# Mutations in a nanobody directed at an SCP2 domain-containing protein

The target was an SCP2 domain-containing protein from Candidatus Lokiarchaeota archaeon.

Target sequence: MKEAQKNTVLSLFTRSLEAIVERKRKNPNFMKKIKKLNVKLNIGLEIDKDEYIWFHFILNNGKVETDKGRLEENFDLVIMAVPEDLMFFTNGENSLFHMLFKKNKFGKRKLQIKKGSTGRNLKKLIKIPAILSLDNGKK

Starting nanobody, numbered sequentially along the chain: QVQLAESGGGLVQPGGSLRLSCSASGGIDGFPWLGWYRQAPGKQRELVASIFSVVYETTNYADSVKGRFTISRDNVEKRVYLEMNNLKPEDTAVYYCNARDFLGSYWGQGTQVTVSS

Predicted complex (target, then binder):
Amino acid sequence: MKEAQKNTVLSLFTRSLEAIVERKRKNPNFMKKIKKLNVKLNIGLEIDKDEYIWFHFILNNGKVETDKGRLEENFDLVIMAVPEDLMFFTNGENSLFHMLFKKNKFGKRKLQIKKGSTGRNLKKLIKIPAILSLDNGKK
Amino acid sequence: QVQLAESGGGLVQPGGSLRLSCSASGGIDGFPWLGWYRQAPGKQRELVASIFSVVYETTNYADSVKGRFTISRDNVEKRVYLEMNNLKPEDTAVYYCNARDFLGSYWGQGTQVTVSS
């Protein structure tokens, strides 16, 4: 894959995650929840077997920032997925449970979790569907 | 609001062919995932074929249609197609176009395909 194609995929996913949060801002309960929440994620997209492109997602007291590249420090979790599988998670088609236990086209879990720079934070993992999925965090 | 329109359904004899077409009111360019579902009477809606076109095109097919059906995307005509060959009576169903992005899923009204002698 050429660099221009990689940048196109990264731009699509960063803009799309911002749009998801913006749609959810119409819900007062969501706004109440996220204004006290701090989450910093490195997100890897598996574009071919064992080949990843990276962006980061920051939620800081209600403000969303996303951009290409990895945060080198002060991130809570690393999550990795095939692009199609991540899209299906964010649009609410796949639950978090489905993503953690079903296999992707490369034989890996559809959502893989690695610890962040400050250690693994399972409480923040549970909140990822509420932030990033239109499914509003089905349990 | 995105509206999808299917066309190309009809009555055909076993062994025959049909080509379904689907368009979206703002074009299909904004949808990384496009698919065809079908629903036969008394059965649940099932995915028949899909195409994912973010980096490269990835197609998937239900086992019952592999080798007979082909999904394709035409960026010039801004349409998604389902080419159906060697049709069988069990392919009789309403076929629905489905477009998906990160914000939602959008459905057409469906087109009837009937395979009968």

All structures and binding changes described here are computational predictions rather than experimental observations.

Step 1. F52Y added a hydroxyl to Phe52 in the binder's CDR2, which lay against target Pro83, Glu84 and Met87. Predicted binding was essentially unchanged, and the starting design remained the baseline. Tyr52 retained only the Glu84 contact, and some contacts elsewhere were lost, so the hydroxyl appeared to offer nothing useful.

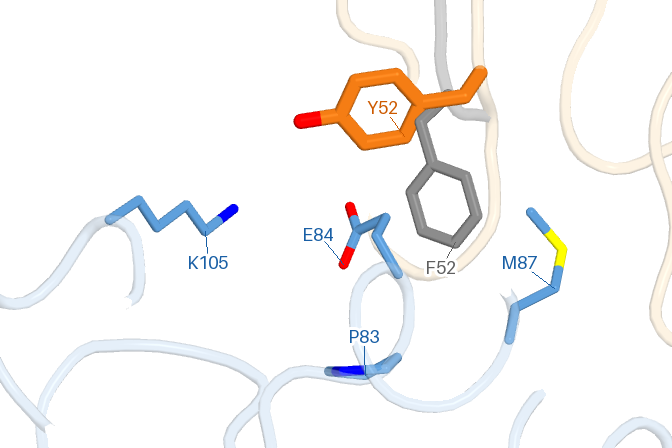
F52Y beside target Pro83, Glu84 and Met87, with the old side chain gray, the new one orange and target residues blue. Dashes in these pictures mark polar contacts in a single prediction; a bond that most other predictions lack is treated as absent in the text.

Step 2. S105D placed an acid at CDR3 Ser105, which only grazed target Glu93. The modelled interaction stayed about as strong, and the mutation was not kept. Asp105 sat near the like-charged Glu93, apparently at little cost.

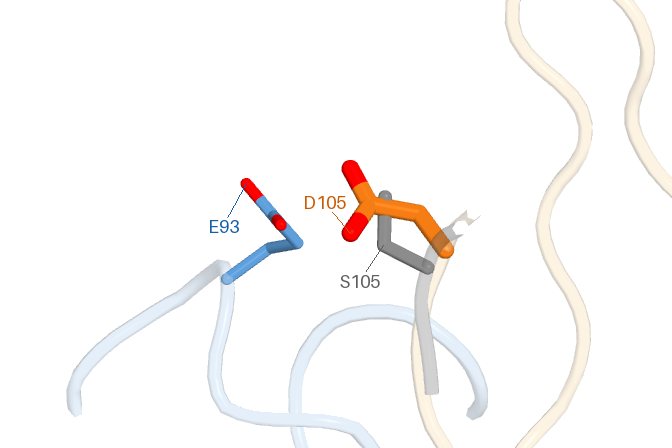
S105D beside target Glu93.

Step 3. L103P replaced CDR3 Leu103, which rested on target Ala19 and Ile20 and hydrogen-bonded to Arg23 through its backbone. This made little difference to predicted binding, and the baseline stood. Pro103 only skimmed the target, suggesting that the leucine's contacts were dispensable in this background.

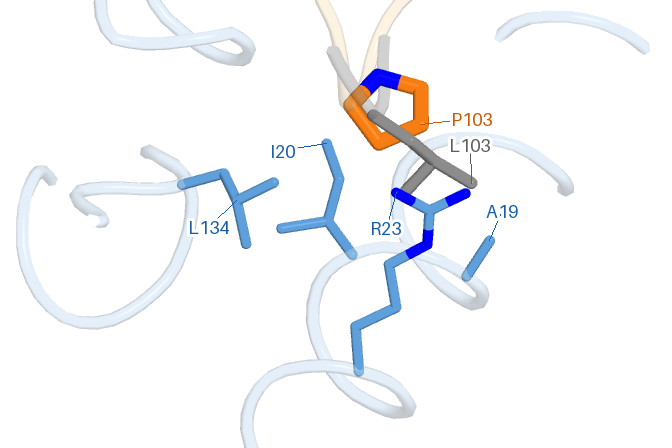
L103P with target Ala19, Ile20, Arg23 and Leu134.

Step 4. F102E introduced a charge at CDR3 Phe102, whose ring sat among the target's helical residues Leu12, Phe13, Ser16 and Met87. The modelled interaction became much weaker, and the mutation was discarded. The variant could not be placed reliably on the target, but burying a carboxylate in this largely nonpolar pocket would probably be costly.

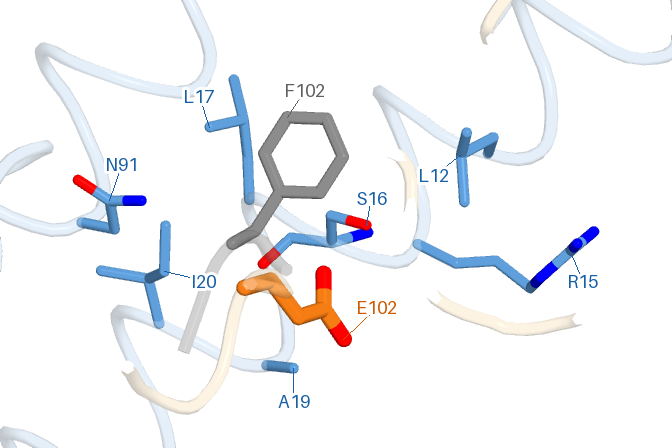
F102E laid onto the baseline pose, with target Leu12, Ser16, Ile20 and Asn91.

Step 5. T58A, S105T and Y106H were made together. Binder Thr58 and Ser105 had lightly touched target Lys105 and Glu93, respectively, while binder Tyr106 had no consistent partner. Predicted binding held level, and none was retained. Ala58 and His106 stayed peripheral, and Thr105 settled against Glu93. Binder Val55 shifted from target Met1 to Gln5 and Thr8, while binder Leu103 left target Ala19 and Ile20, so gains and losses may have cancelled.

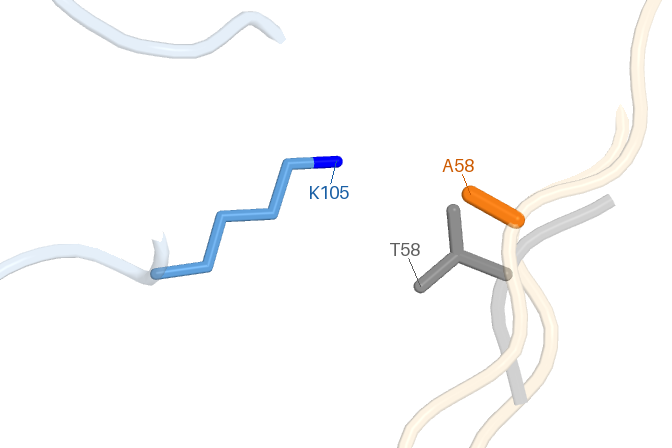
T58A beside target Lys105.

Step 6. F52D, Y56H and G104L altered binder Phe52, which contacted target Pro83, Glu84 and Met87; Tyr56, which contacted target Met1; and Gly104, which brushed target Asn91. The set was predicted to impair binding and was dropped. No dependable bound structure emerged. An aspartate near Glu84 could have traded aromatic packing for charge repulsion, although no single mutation was isolated.

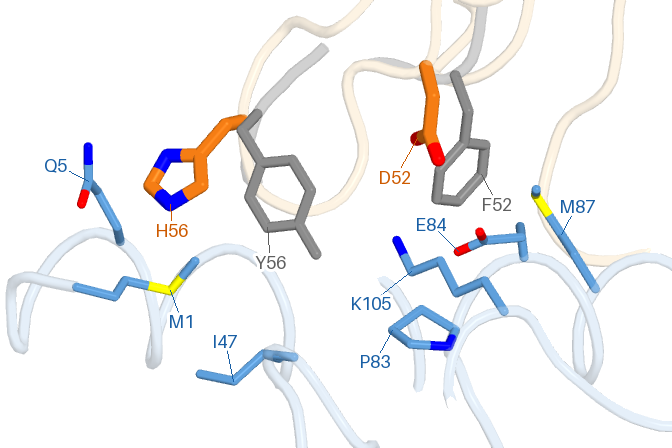
Y56H and F52D with target Met1, Gln5, Pro83, Glu84 and Met87.

Step 7. V54I, D101V and F102M were combined. Binder Val54 had touched target Val9 and Leu12, the binder's Asp101 backbone had bonded to target Asn91, and Phe102 had occupied the nonpolar pocket. The modelled interaction was comparable to the baseline, which was kept. Ile54 additionally reached target Phe13, Val101 preserved the backbone bond, and Met102 contacted target Phe13, Ser16, Met87 and Thr90. The pocket therefore seemed not to require an aromatic ring.

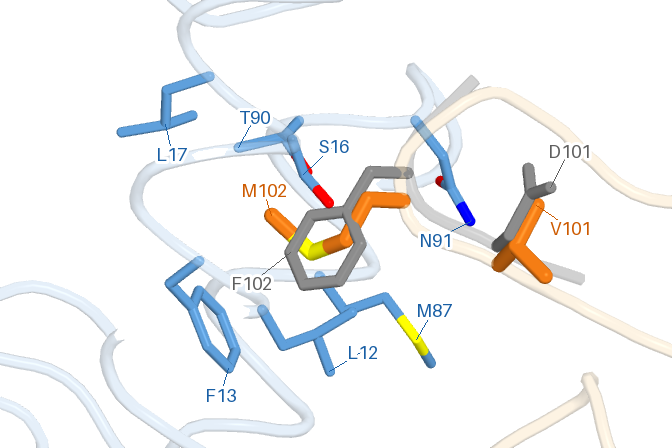
F102M and D101V with target Phe13, Ser16, Met87, Thr90 and Asn91.

Step 8. F102I put a branched aliphatic chain where the binder's ring met target Leu12, Phe13, Ser16 and Met87. Predicted binding weakened, so Phe102 stayed. The new contacts could not be assigned with confidence. Hydrophobicity alone was apparently insufficient, perhaps because isoleucine branches close to the backbone and fits the pocket poorly.

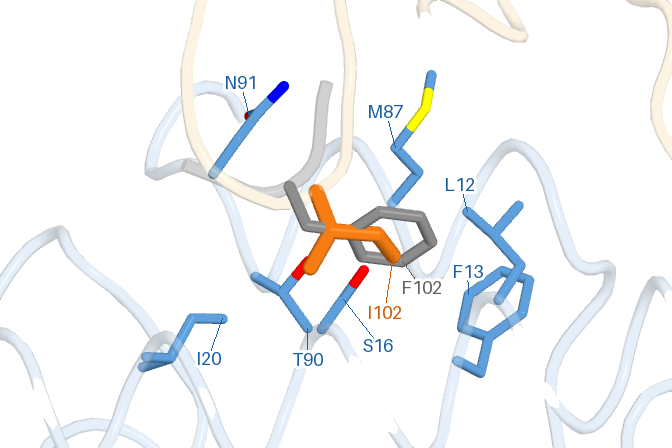
F102I among target Leu12, Phe13, Ser16 and Met87.

Step 9. V55R, L103V and G104D changed binder Val55, next to target Met1; Leu103, on target Ala19, Ile20 and Arg23; and Gly104, just within reach of target Asn91. No clear change in binding was predicted, and the set was left behind. Arg55 touched target Thr8 and made a backbone bond to Gln5, Val103 met target Leu134, and Asp104 made only glancing contacts, including one with Arg23. Neighbouring binder residues also gained contacts, but the rearrangement brought no evident net benefit.

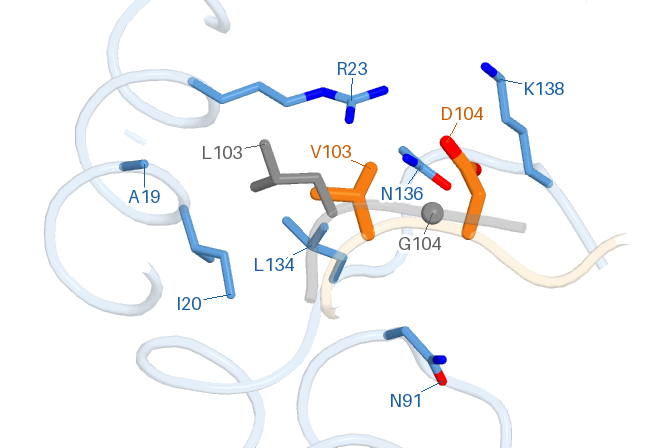
L103V and G104D with target Ala19, Ile20, Arg23, Asn91 and Leu134.

Step 10. V55L lengthened CDR2 Val55, which leaned on target Met1. The modelled interaction was neither stronger nor weaker, leaving the baseline in place. Leu55 also reached target Val9 and Ile47, suggesting that extra packing near the target's N-terminus counted for little.

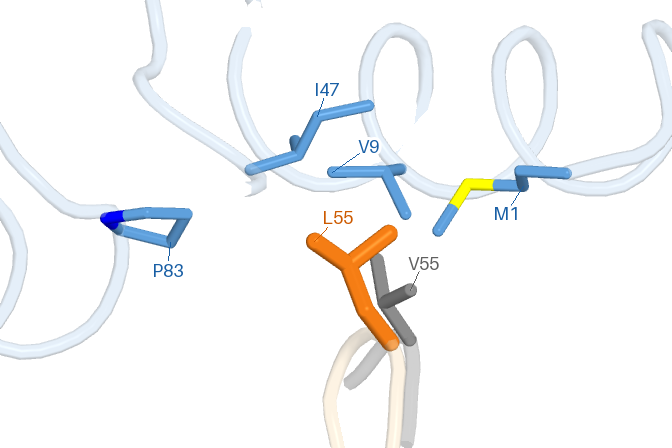
V55L with target Met1, Val9, Ile47 and Pro83.

Step 11. G104H gave a side chain to binder Gly104, previously in marginal contact with target Asn91. Predicted binding remained similar, and glycine was kept. His104 hydrogen-bonded to target Arg23, a gain possibly offset as binder Val54 and Val55 lost contact with target Val9 and Met1.

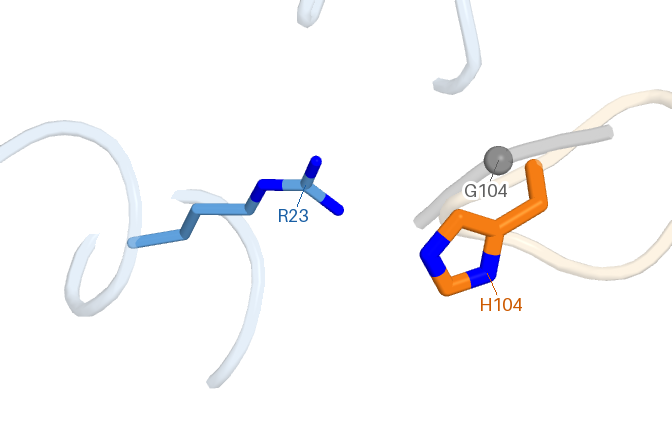
G104H beside target Arg23.

Step 12. F102L substituted leucine for the binder ring lying among target Leu12, Phe13, Ser16 and Met87. The mutation was predicted to improve binding and entered the baseline. Leu102 kept those contacts, while its backbone formed hydrogen bonds to target Thr90 and the backbone of Asn91. Leucine is smaller than phenylalanine and branches farther out than isoleucine, which may have let the loop seat more closely. The gain came despite lost CDR2 contacts with target Leu12 and Met1.

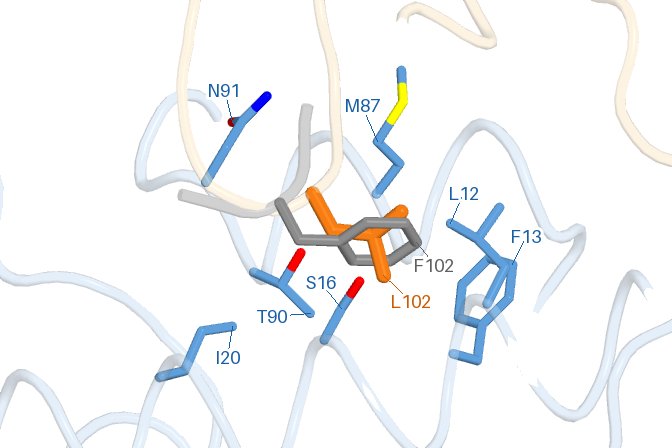
F102L with target Leu12, Phe13, Ser16, Met87, Thr90 and Asn91.

Step 13. L103Y enlarged binder Leu103, which now lay against target Ala19, Ile20, Arg23 and Leu134. The modelled interaction got weaker, and leucine was retained. Tyr103 kept those partners and added packing and a hydrogen bond with target Ser16, so the contacts did not explain the loss.

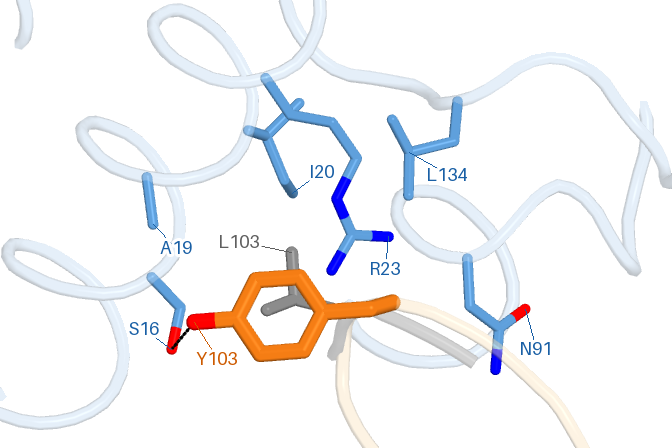
L103Y with target Ser16, Ala19, Ile20, Arg23 and Leu134.

Step 14. R100L removed the charge of CDR3 Arg100, which lay along target Phe88 and Glu93 and formed a salt bridge with the latter. Binding was predicted to suffer, and the mutation was rejected. Leu100 packed against target Met87 and Phe88, but this nonpolar contact probably could not replace the ion pair.

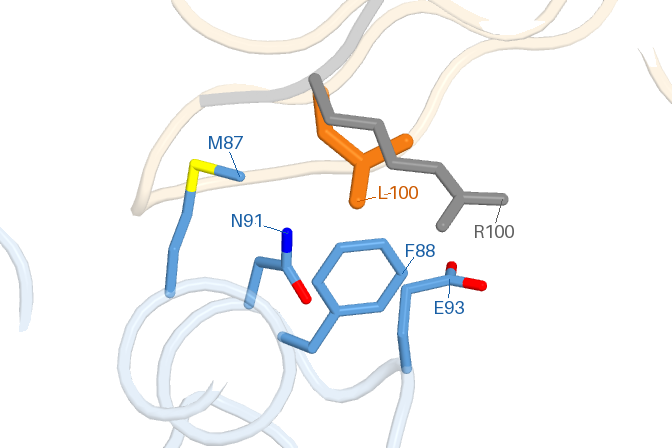
R100L with target Met87, Phe88, Asn91 and Glu93.

Step 15. D101N converted binder Asp101, whose backbone bonded to target Asn91, to the neutral amide. The modelled interaction grew stronger, and Asn101 joined Leu102 in the baseline. The same backbone bond persisted, with no new contact to account for the gain. Removing the charge may have helped, although the uncharged valine had shown no benefit within the combination in step 7.

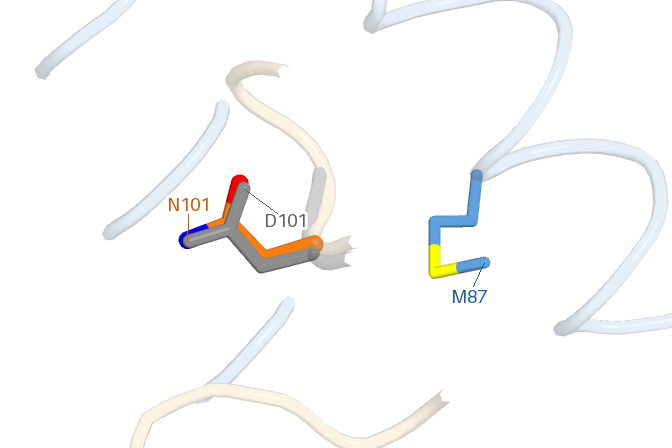
D101N near target Met87.

Step 16. L102Y put a phenol at binder Leu102, which filled the pocket and made backbone bonds to target Thr90 and Asn91. It was predicted to impair binding severely, and the baseline was unchanged. Tyr102 still touched target Leu12, Phe13, Ser16 and Met87, but the backbone bonds disappeared. The long, polar-tipped ring likely held the loop away from those partners.

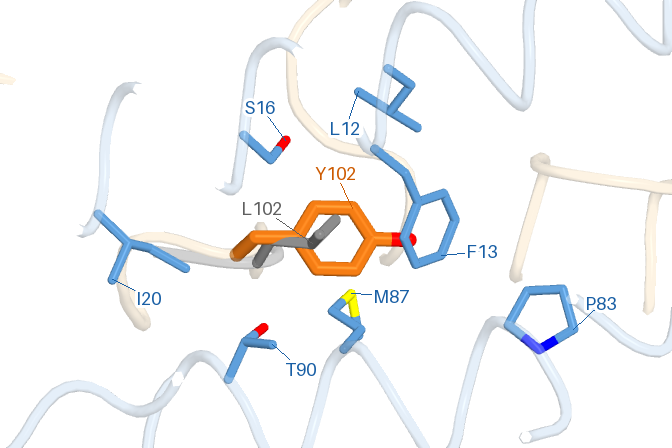
L102Y with target Leu12, Phe13, Ser16, Met87 and Thr90.

Step 17. R100K, L102M and G104D were introduced together. Binder Arg100 had contacted target Phe88 and paired with Glu93, Leu102 had filled the pocket, and Gly104 had scarcely reached target Asn91. The modelled interaction became much stronger, and all three were kept. Lys100 preserved the arginine's packing and salt bridge and also touched target Met87. Met102 exchanged packing against target Leu12 for Thr90 while keeping the backbone bonds, and Asp104 formed a salt bridge with target Arg23. Ion pairs on either side of a filled pocket plausibly explained the gain, but no one mutation could be credited. Met102 and Asp104 had each appeared earlier in combinations that left predicted binding unchanged.

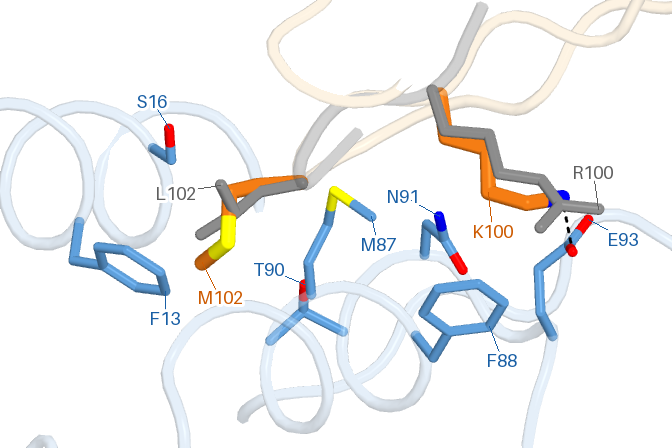
L102M and R100K with target Phe13, Ser16, Met87, Phe88, Thr90 and Glu93.

The best design came from step 17 and carried R100K, D101N, F102M and G104D, all in CDR3. It was predicted to bind much more strongly than the starting nanobody, and its interface was modelled with confidence.

Final sequence: QVQLAESGGGLVQPGGSLRLSCSASGGIDGFPWLGWYRQAPGKQRELVASIFSVVYETTNYADSVKGRFTISRDNVEKRVYLEMNNLKPEDTAVYYCNAKNMLDSYWGQGTQVTVSS

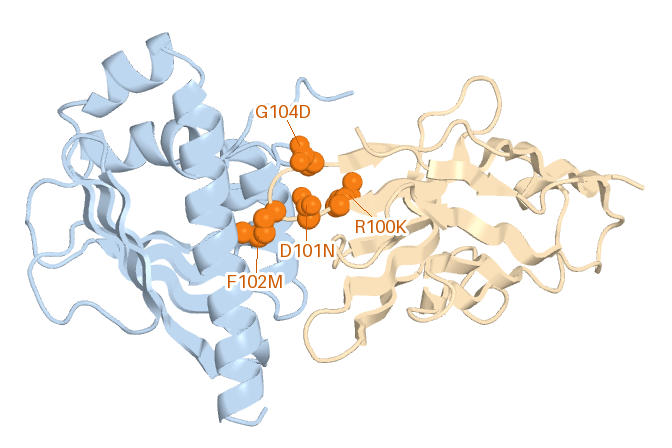
The final complex, with the target pale blue, the binder pale orange and side chains that differ from the start as orange spheres.

Overall, the predictions favored a binder anchored by CDR3, with position 102 in the pocket around target Phe13, Ser16 and Met87 and its backbone bonded to target Thr90 and Asn91. Leucine or methionine suited this position, whereas isoleucine and especially glutamate or tyrosine were disfavored. Around this anchor, the preferred arrangement had a positive side chain at binder position 100 facing target Glu93, asparagine at 101, and, in combination, aspartate at 104 facing target Arg23. Position 103 accepted leucine or smaller nonpolar residues.

Outside CDR3, binder Trp33, which was never varied, hydrogen-bonded to target Glu84 and lay against Met87 and Phe88. Binder Phe52 covered target Pro83 and Glu84, and binder residues 54 to 56 met the target's N-terminal segment, where larger side chains brought no predicted gain. The predictions argued against a charged, polar-tipped or beta-branched residue at binder position 102, tyrosine at 103, loss of the positive charge at 100 and, less certainly, an acid at 52.